# Side-chain replacements in a nanobody designed against 8-oxo-dGTP diphosphatase

The target was 8-oxo-dGTP diphosphatase from unclassified Elusimicrobiota.

Target sequence: MRQVALAIIRKKGKYLVEKYKDDISGIYFYKFMGGGIEEGETPQKALEREIREELKSEITSISEPQICEDEFTYLGIKREIKAFLMEAEFKNEDDYDFSQKLVYSPEGKFLSIAMWKSIEEIKAEGLQLYPRSVADKLK

Starting nanobody, numbered sequentially: QVQLVESGGGLVQSGDSLRLSCTASGRLSDFVYLGWYRQAPGKRRELVADIVLEEFINYADSVKGRFTISRDNTKDTVYLQMNSLKPEDTAVYYCNARGSEESLNYWGKGTQVTVSS

Here is the predicted structure of the unmutated complex.
């Protein structure tokens, strides 16, 4: 089971999320920002690294992890994750100042669109926010 | 190497309209991002409007309701329709296209828009 560190970052009633397109199914979905925890990393260190890589940003005020599990299909493959969710803030206030931002992998491949969404907006689009158990708890 | 060429700039009066065009030397549909930016003298280049994945459109607050971004893949051209122009819209306007590889990031030379009061 893959372990991931995910950030809950808020801006005026909205959450920082990534919008992905599954090129196999043609369906979009959302997830919280973050990625895989490497061998020997704490969830906090992994989250700091992932936010630097994806957004070129520093985070602070990182909470203790809230743990959940989820499964989903992406690119035709069923995936299972153990997610470590942490509330966080950008260290630099200017890093909040965007509407949408392209996210590239460390290898320079386009991955997703970072944006600010409320839970209500995502539901109105008819799309899933992962992990689902966390999305159901947020208002 | 893709080239982007802007056109349609000029000198107009406050309240006038202009339509900018940006024509790509390659297929416009090969890009994941198309955007219009502007830079006024002494200011940083700022985002005006963009389209991501051919469908997700965003506008700067200062231009919402006045400007419209659009694209025509058959002409490999992205447009910026600018209505109700104000002196504050005076700037060089630049077209930007970004590919699925981060290194594929192209800018036009820009076109001047000047709005007199």
């Amino acid at each position: 089971m893959r372990q991931v560190a995910l950030a809950i970052i808020r801006k005026k009633g909205k959450y920082l999320v990534e919008k992905y397109k599954d090129d196999i199914s043609g369906i979009y979905f959302y997830k919280f920002m973050g990625g895989g925890i490497e061998e020997g990393e704490t969830p906090q260190k992994a989250l700091e690294r992932e936010i630097r890589e994806e957004l070129k940003s520093e985070i602070t005020s990182i909470s203790e992890p809230q743990i959940c599990e989820d499964e989903f299909t992406y690119l035709g493959i069923k995936r299972e994750i153990k997610a470590f969710l942490m509330e966080a803030e950008f260290k630099n206030e200017d890093d909040y100042d965007f509407s949408q931002k392209l996210v590239y992998s460390p290898e320079g491949k386009f991955l997703s669109i970072a944006m600010w969404k409320s839970i209500e907006e995502i539901k109105a689009e008819g799309l899933q926010l992962y992990p689902r158990s966390v999305a159901d708890k947020l208002k | 190497q893709v080239q982007l060429v802007e056109s349609g700039g000029g000198l107009v009066q406050s309240g006038d309209s202009l339509r900018l065009s940006c024509t790509a030397s390659g297929r416009l549909s090969d890009f994941v991002y198309l955007g219009w930016y502007r830079q006024a003298p002494g200011k940083r280049r700022e985002l005006v409007a963009d389209i991501v994945l051919e469908e997700f459109i965003n506008y700067a607050d200062s231009v919402k309701g006045r400007f419209t971004i659009s694209r025509d893949n058959t002409k490999d051209t992205v447009y910026l329709q600018m209505n109700s122009l104000k002196p504050e819209d005076t700037a060089v306007y630049y077209c930007n296209a970004r590919g699925s590889e981060e290194s594929l990031n192209y800018w036009g030379k820009g076109t001047q828009v000047t709005v007199s009061s």

All structures and effects on binding reported here were computed, not measured.

## CDR contacts around target Leu102, Tyr104 and Phe110

The first mutant combined Val32Trp, Val52Ser and Glu102Leu. In the starting nanobody, Val32 touched target Phe110, Val52 lay against target Leu102 and Ile113, and Glu102 met target Tyr104 and Gly108, sharing a backbone hydrogen bond with the glycine. Computed binding went down sharply. The mutant could not be placed reliably on the target, so no contacts explained the loss.

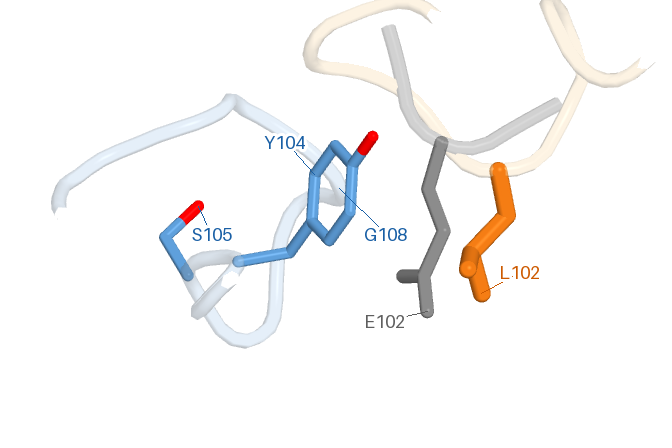
Glu102Leu is overlaid on the earlier pose near target Tyr104 and Gly108, with the old side chain gray, the new one orange and target residues blue. Throughout, dashed lines are the polar contacts of just the one model drawn; some don't hold up in repeat predictions, and the text doesn't count them.

Ile57Val, Ser100Asp and Glu102Phe were next made in the starting design. Binder Ile57 had no steady contact, while Ser100 and Glu102 paired their backbones with target Phe110 and Gly108, respectively. The set was predicted to diminish binding greatly. Again no dependable complex emerged, leaving the cause unresolved, and the starting design remained the current lead.

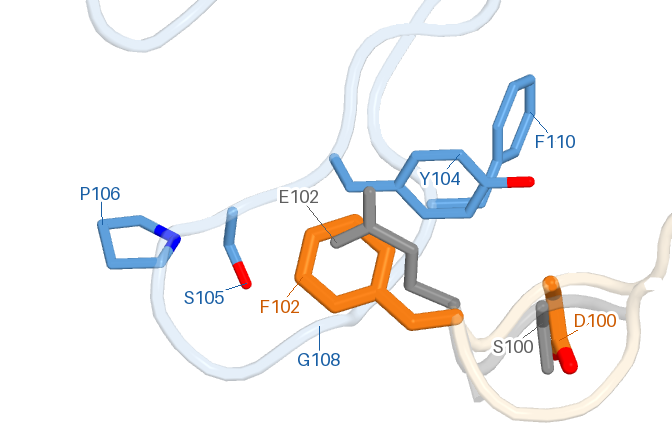
Ser100Asp and Glu102Phe are shown near target Tyr104, Gly108 and Phe110.

Val52Tyr, Ser100Arg and Leu104Asp altered the valine beside target Leu102 and Ile113, the serine bonded to target Phe110, and a CDR3 leucine with no steady contact. Computed binding went up, and this mutant became the current lead. Tyr52 kept the valine's contacts and reached target Gln100, hydrogen-bonding to its backbone. Arg100 retained the backbone bond and added packing against target Phe110. Nearby, binder Asn58 took over from Asp50 in hydrogen-bonding to target Gln100. The larger side chains plausibly covered more surface, although this mutant alone could not apportion credit.

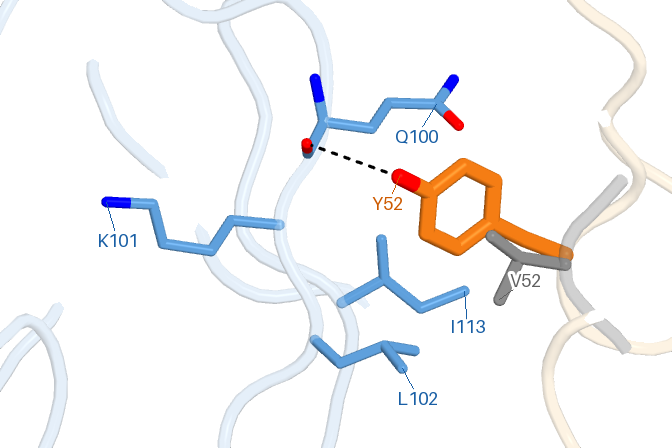
Val52Tyr is shown with target Gln100, Leu102 and Ile113.

## CDR3 at target Lys109

Glu101Tyr replaced a glutamate that lay against target Lys109 and formed a salt bridge with it. The replacement was expected to hurt binding. Tyr101 still touched the lysine, but the salt bridge was gone, as was the packing of binder Arg100 against target Phe110. A neutral ring appeared to be a poor substitute for a complementary charge.

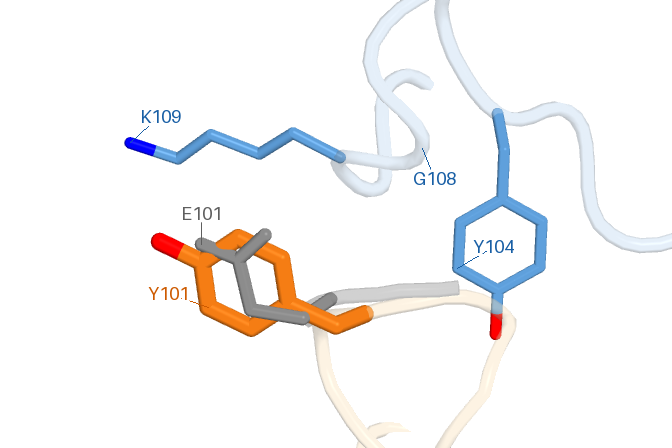
Glu101Tyr is shown with target Tyr104, Gly108 and Lys109.

## CDR1 at target Leu102 and Phe110

Val32Leu lengthened a side chain that touched target Leu102 and Phe110 in the current lead. Computed binding went down. Leu32 kept only the Phe110 contact, and binder Phe56 and Arg100 lost their packing against target Ile113 and Phe110, respectively, although Leu53 gained target Tyr28. The compact valine probably fitted better among these neighbors.

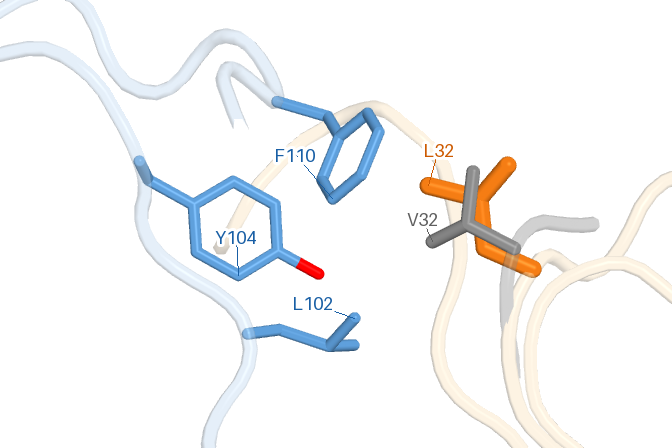
Val32Leu is shown with target Leu102, Tyr104 and Phe110.

Tyr33Glu put an acid in place of a ring resting on target Leu102. It was predicted to diminish binding severely. Glu33 still reached the leucine, but binder Tyr52 lost its hydrogen bond and Phe56 left target Ile113. A carboxylate is costly to strip of water and was likely ill suited to this nonpolar partner.

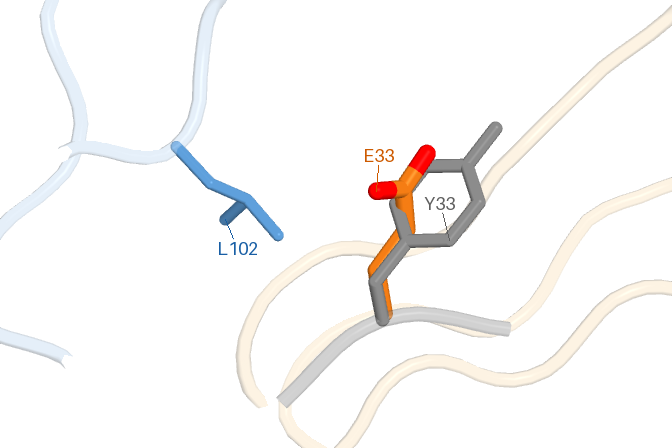
Tyr33Glu is shown beside target Leu102.

## CDR2 and CDR3 along the target strands

Tyr52Trp, Arg98Ala and Glu102Phe changed the tyrosine bonded to target Gln100, an arginine lying on target Leu102, and the glutamate beside target Tyr104 and Gly108. Computed binding fell steeply, and the model gave no trustworthy arrangement to interpret. Every mutant with a hydrophobic residue at binder position 102 shared this fate, though each carried other replacements too.

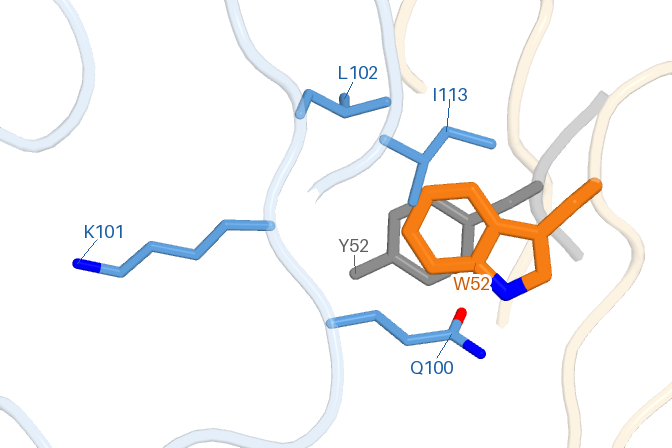
Tyr52Trp is shown with target Gln100, Leu102 and Ile113.

The next mutant carried Leu53Phe, Gly99His and Glu101Tyr. In the current lead, Leu53 touched target Phe110 and Ile113, the Gly99 backbone hydrogen-bonded to target Tyr104, and Glu101 paired with target Lys109. The combination was expected to hurt binding badly. Phe53 spread onto target Lys19, Tyr20, Lys21 and Tyr28, but His99 only grazed target Tyr104, Tyr101 had no stable partner, and Tyr52 lost its hydrogen bond. Disruption of CDR3 may have outweighed the broader CDR2 contact.

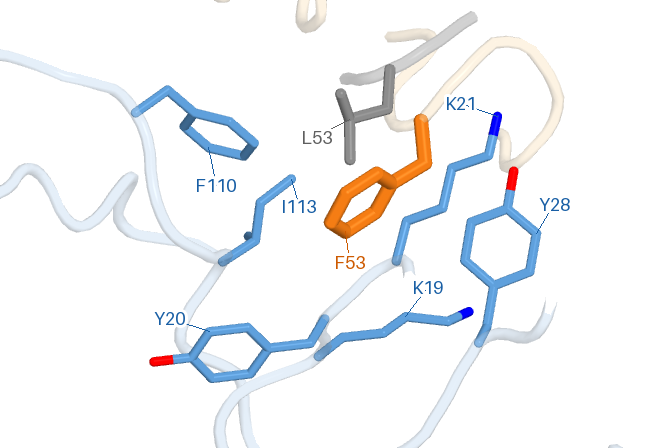
Leu53Phe is shown among target Lys19, Lys21, Tyr28, Phe110 and Ile113.

Tyr52Val restored the original residue where tyrosine contacted target Gln100, Leu102 and Ile113. Computed binding was essentially unchanged, and the current lead kept Tyr52. Val52 touched only Ile113, but binder Asp50 and Asn58 regained hydrogen bonds to target Gln100 and Ser99, respectively, perhaps compensating. The tyrosine therefore seemed not to be the main source of the earlier gain.

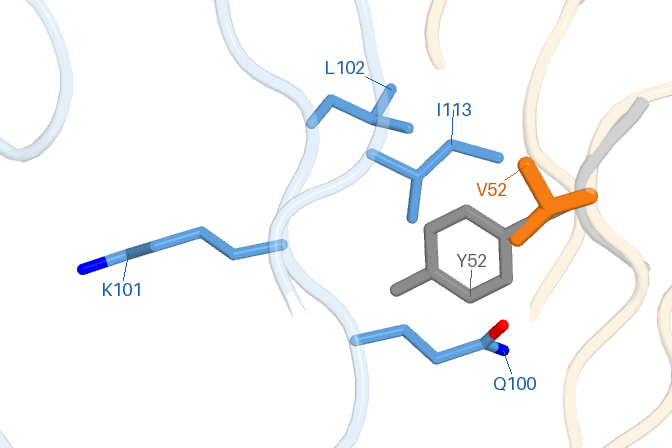
Tyr52Val is shown with target Gln100, Leu102 and Ile113.

Tyr52Met, Leu53Met and Glu102Asp exchanged two CDR2 residues bordering target Ile113 and shortened the acid next to target Tyr104 and Gly108. Together they were predicted to diminish binding. Met53 and Asp102 preserved their predecessors' contacts, while Met52 added target Lys101 but lacked the hydrogen bond to target Gln100. Since valine had also lacked that bond without penalty, the contacts did not readily explain the decline.

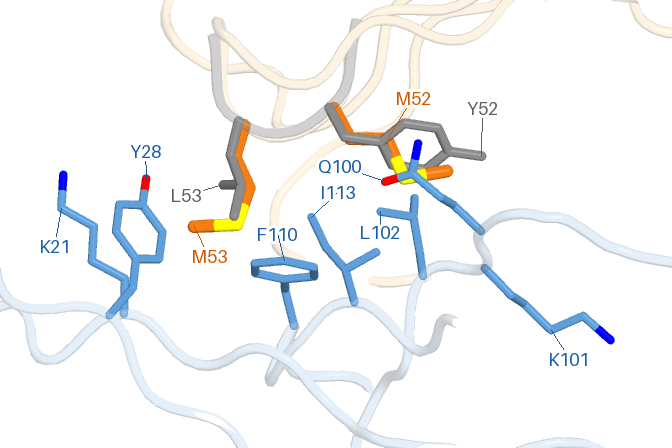
Tyr52Met and Leu53Met are shown with target Gln100, Leu102, Phe110 and Ile113.

## CDR3 at target Phe110 and Leu102

Arg100Ser reverted the arginine that both lay against target Phe110 and bonded to its backbone. Computed binding went down. Ser100 kept the backbone bond and lost only the packing, which suggested that this side-chain contact had contributed to the earlier gain.

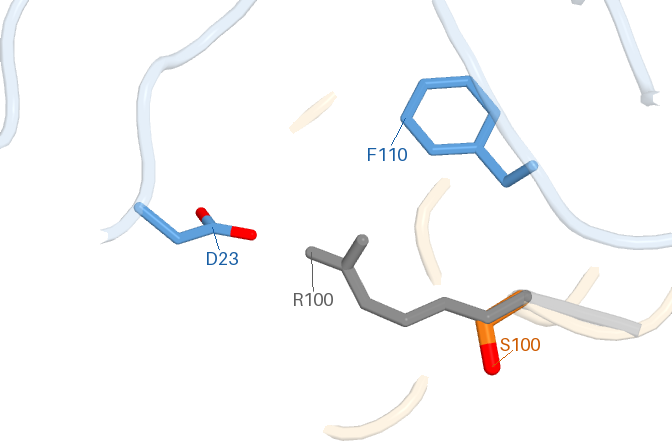
Arg100Ser is shown with target Asp23 and Phe110.

Arg100Tyr placed an aromatic ring at the same contact with target Phe110. Predicted binding held about level, and Arg100 was retained. Tyr100 maintained both the backbone bond and the packing. Taken with the serine result, this implied that reaching the phenylalanine mattered more than positive charge.

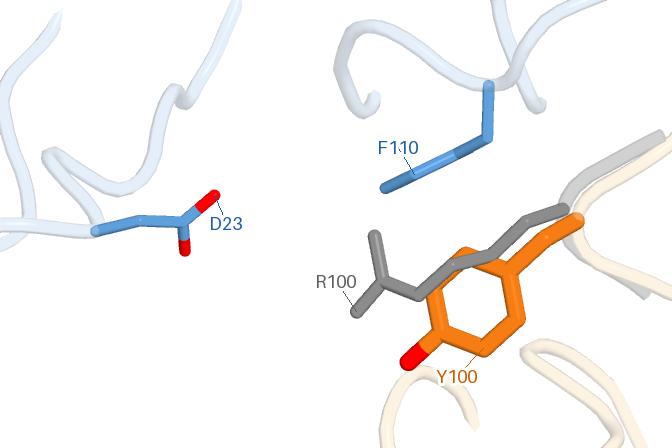
Arg100Tyr is shown with target Asp23 and Phe110.

Arg98Gln removed the charge from a side chain resting on target Leu102. It was expected neither to help nor to hurt appreciably and was not carried forward. Gln98 made the same contact, probably because both residues offer methylene groups to the leucine.

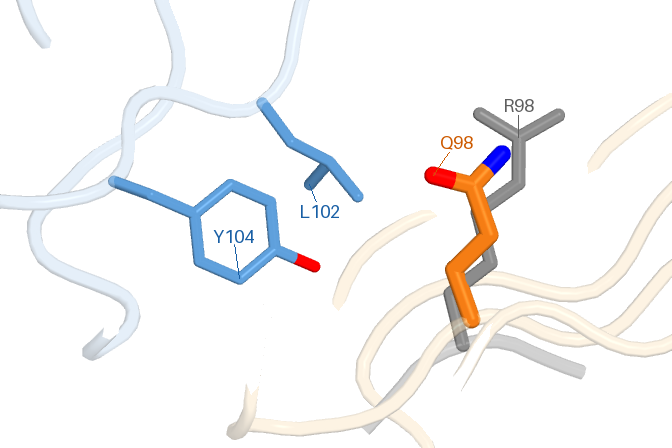
Arg98Gln is shown with target Leu102 and Tyr104.

## CDR2 near target Tyr28 and Gln100

Leu53Glu, Glu55Tyr and Glu101Gln replaced the leucine on target Phe110 and Ile113, a glutamate hydrogen-bonded to target Tyr28, and the salt-bridge partner of target Lys109. Computed binding scarcely moved, so the current lead stood. Glu53 kept the leucine's contacts, and Tyr55 touched Tyr28 without the hydrogen bond, while binder Phe56 lost that ring. Gln101 only brushed target Lys109 and its surroundings. Either the replacements offset one another or the salt bridge was dispensable in this setting.

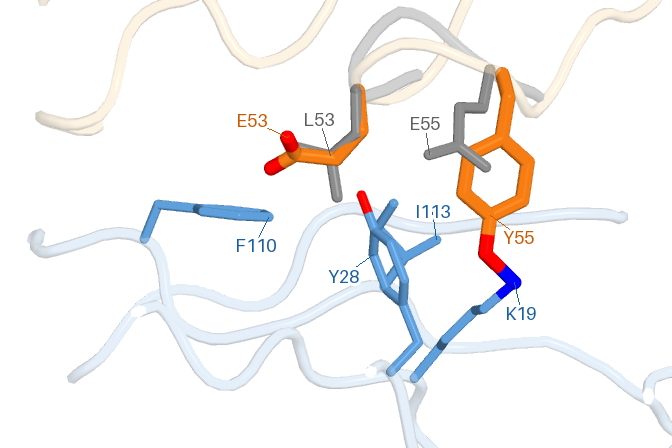
Leu53Glu and Glu55Tyr are shown with target Lys19, Tyr28, Phe110 and Ile113.

Phe56Gly removed a ring that contacted target Lys19, Tyr28 and Ile113. The replacement was predicted to boost binding and entered the current lead. Gly56 made only a glancing contact with target Gln100, and binder Glu55 lost its hydrogen bond to target Tyr28. These losses did not account for the gain, but glycine may have let CDR2 settle into a less strained shape.

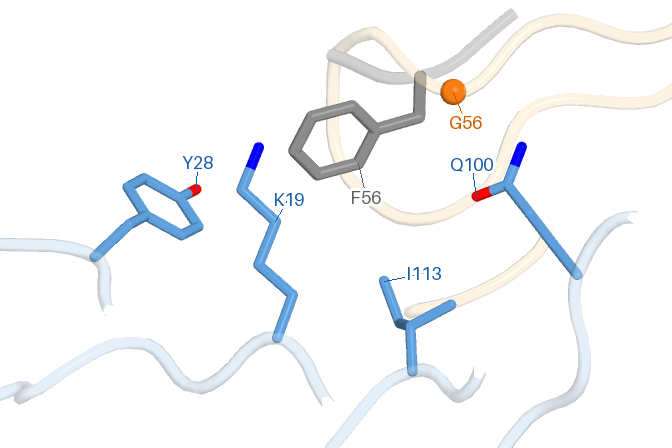
Phe56Gly is shown with target Lys19, Tyr28, Gln100 and Ile113.

Asn58Leu exchanged an amide hydrogen-bonded to target Gln100 for a nonpolar group of similar size. Computed binding went up, and the replacement was kept. Leu58 lay against the same glutamine. The asparagine had switched partners between mutants, so nonpolar packing may have been worth more than an easily displaced hydrogen bond.

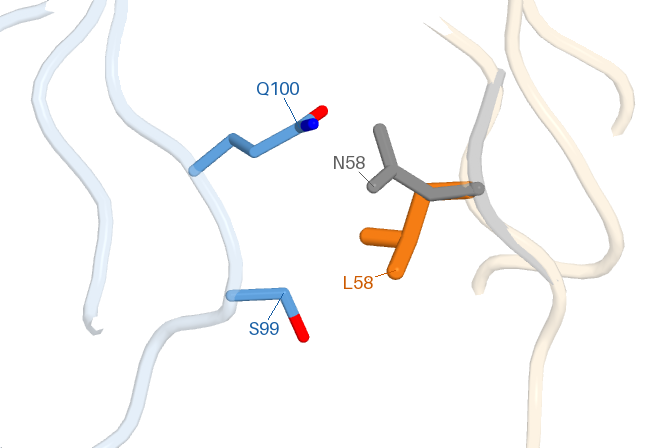
Asn58Leu is shown with target Ser99 and Gln100, with the earlier binder overlaid on the new pose.

## The whole interface

The best design carried Val52Tyr, Phe56Gly, Asn58Leu, Ser100Arg and Leu104Asp. Its computed binding was far better than that of the starting nanobody, and its interface was modelled with confidence.

Final sequence: QVQLVESGGGLVQSGDSLRLSCTASGRLSDFVYLGWYRQAPGKRRELVADIYLEEGILYADSVKGRFTISRDNTKDTVYLQMNSLKPEDTAVYYCNARGREESDNYWGKGTQVTVSS

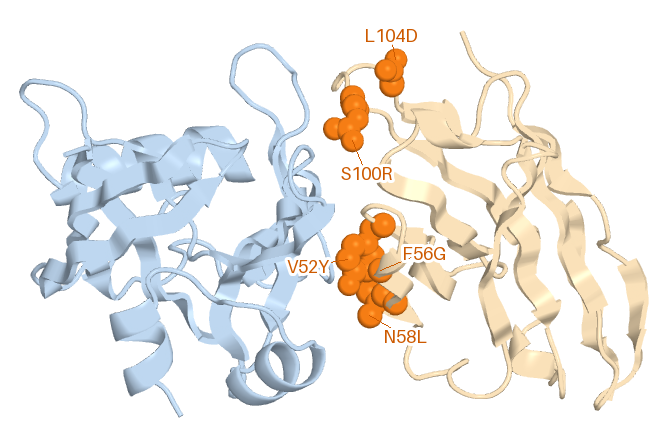
The final complex is shown with the target pale blue, the binder pale orange and side chains that differ from the start as orange spheres.

The predictions favored a binder that covered the nonpolar target residues Leu102, Phe110 and Ile113. In CDR1, compact Val32 was preferred to leucine and aromatic Tyr33 to glutamate. In CDR3, the backbones of Gly99, Arg100 and Glu102 hydrogen-bonded to target Tyr104, Phe110 and Gly108, respectively. Binder position 100 did best with a side chain large enough to lie against Phe110, either arginine or tyrosine, and position 98 accepted arginine or glutamine. An acid at position 101 suited target Lys109, and in the final model binder Glu54 similarly paired with target Lys21, although it was never varied.

In CDR2, the predictions allowed tyrosine or valine at position 52 and favored glycine at 56 and leucine at 58, with Leu53 covering target Phe110 and Ile113. They argued against an acid at binder position 33, a small residue at 100 and tyrosine at 101. Bulk at binder position 99 and hydrophobic residues at 102 also looked risky, though they were tested only alongside other replacements.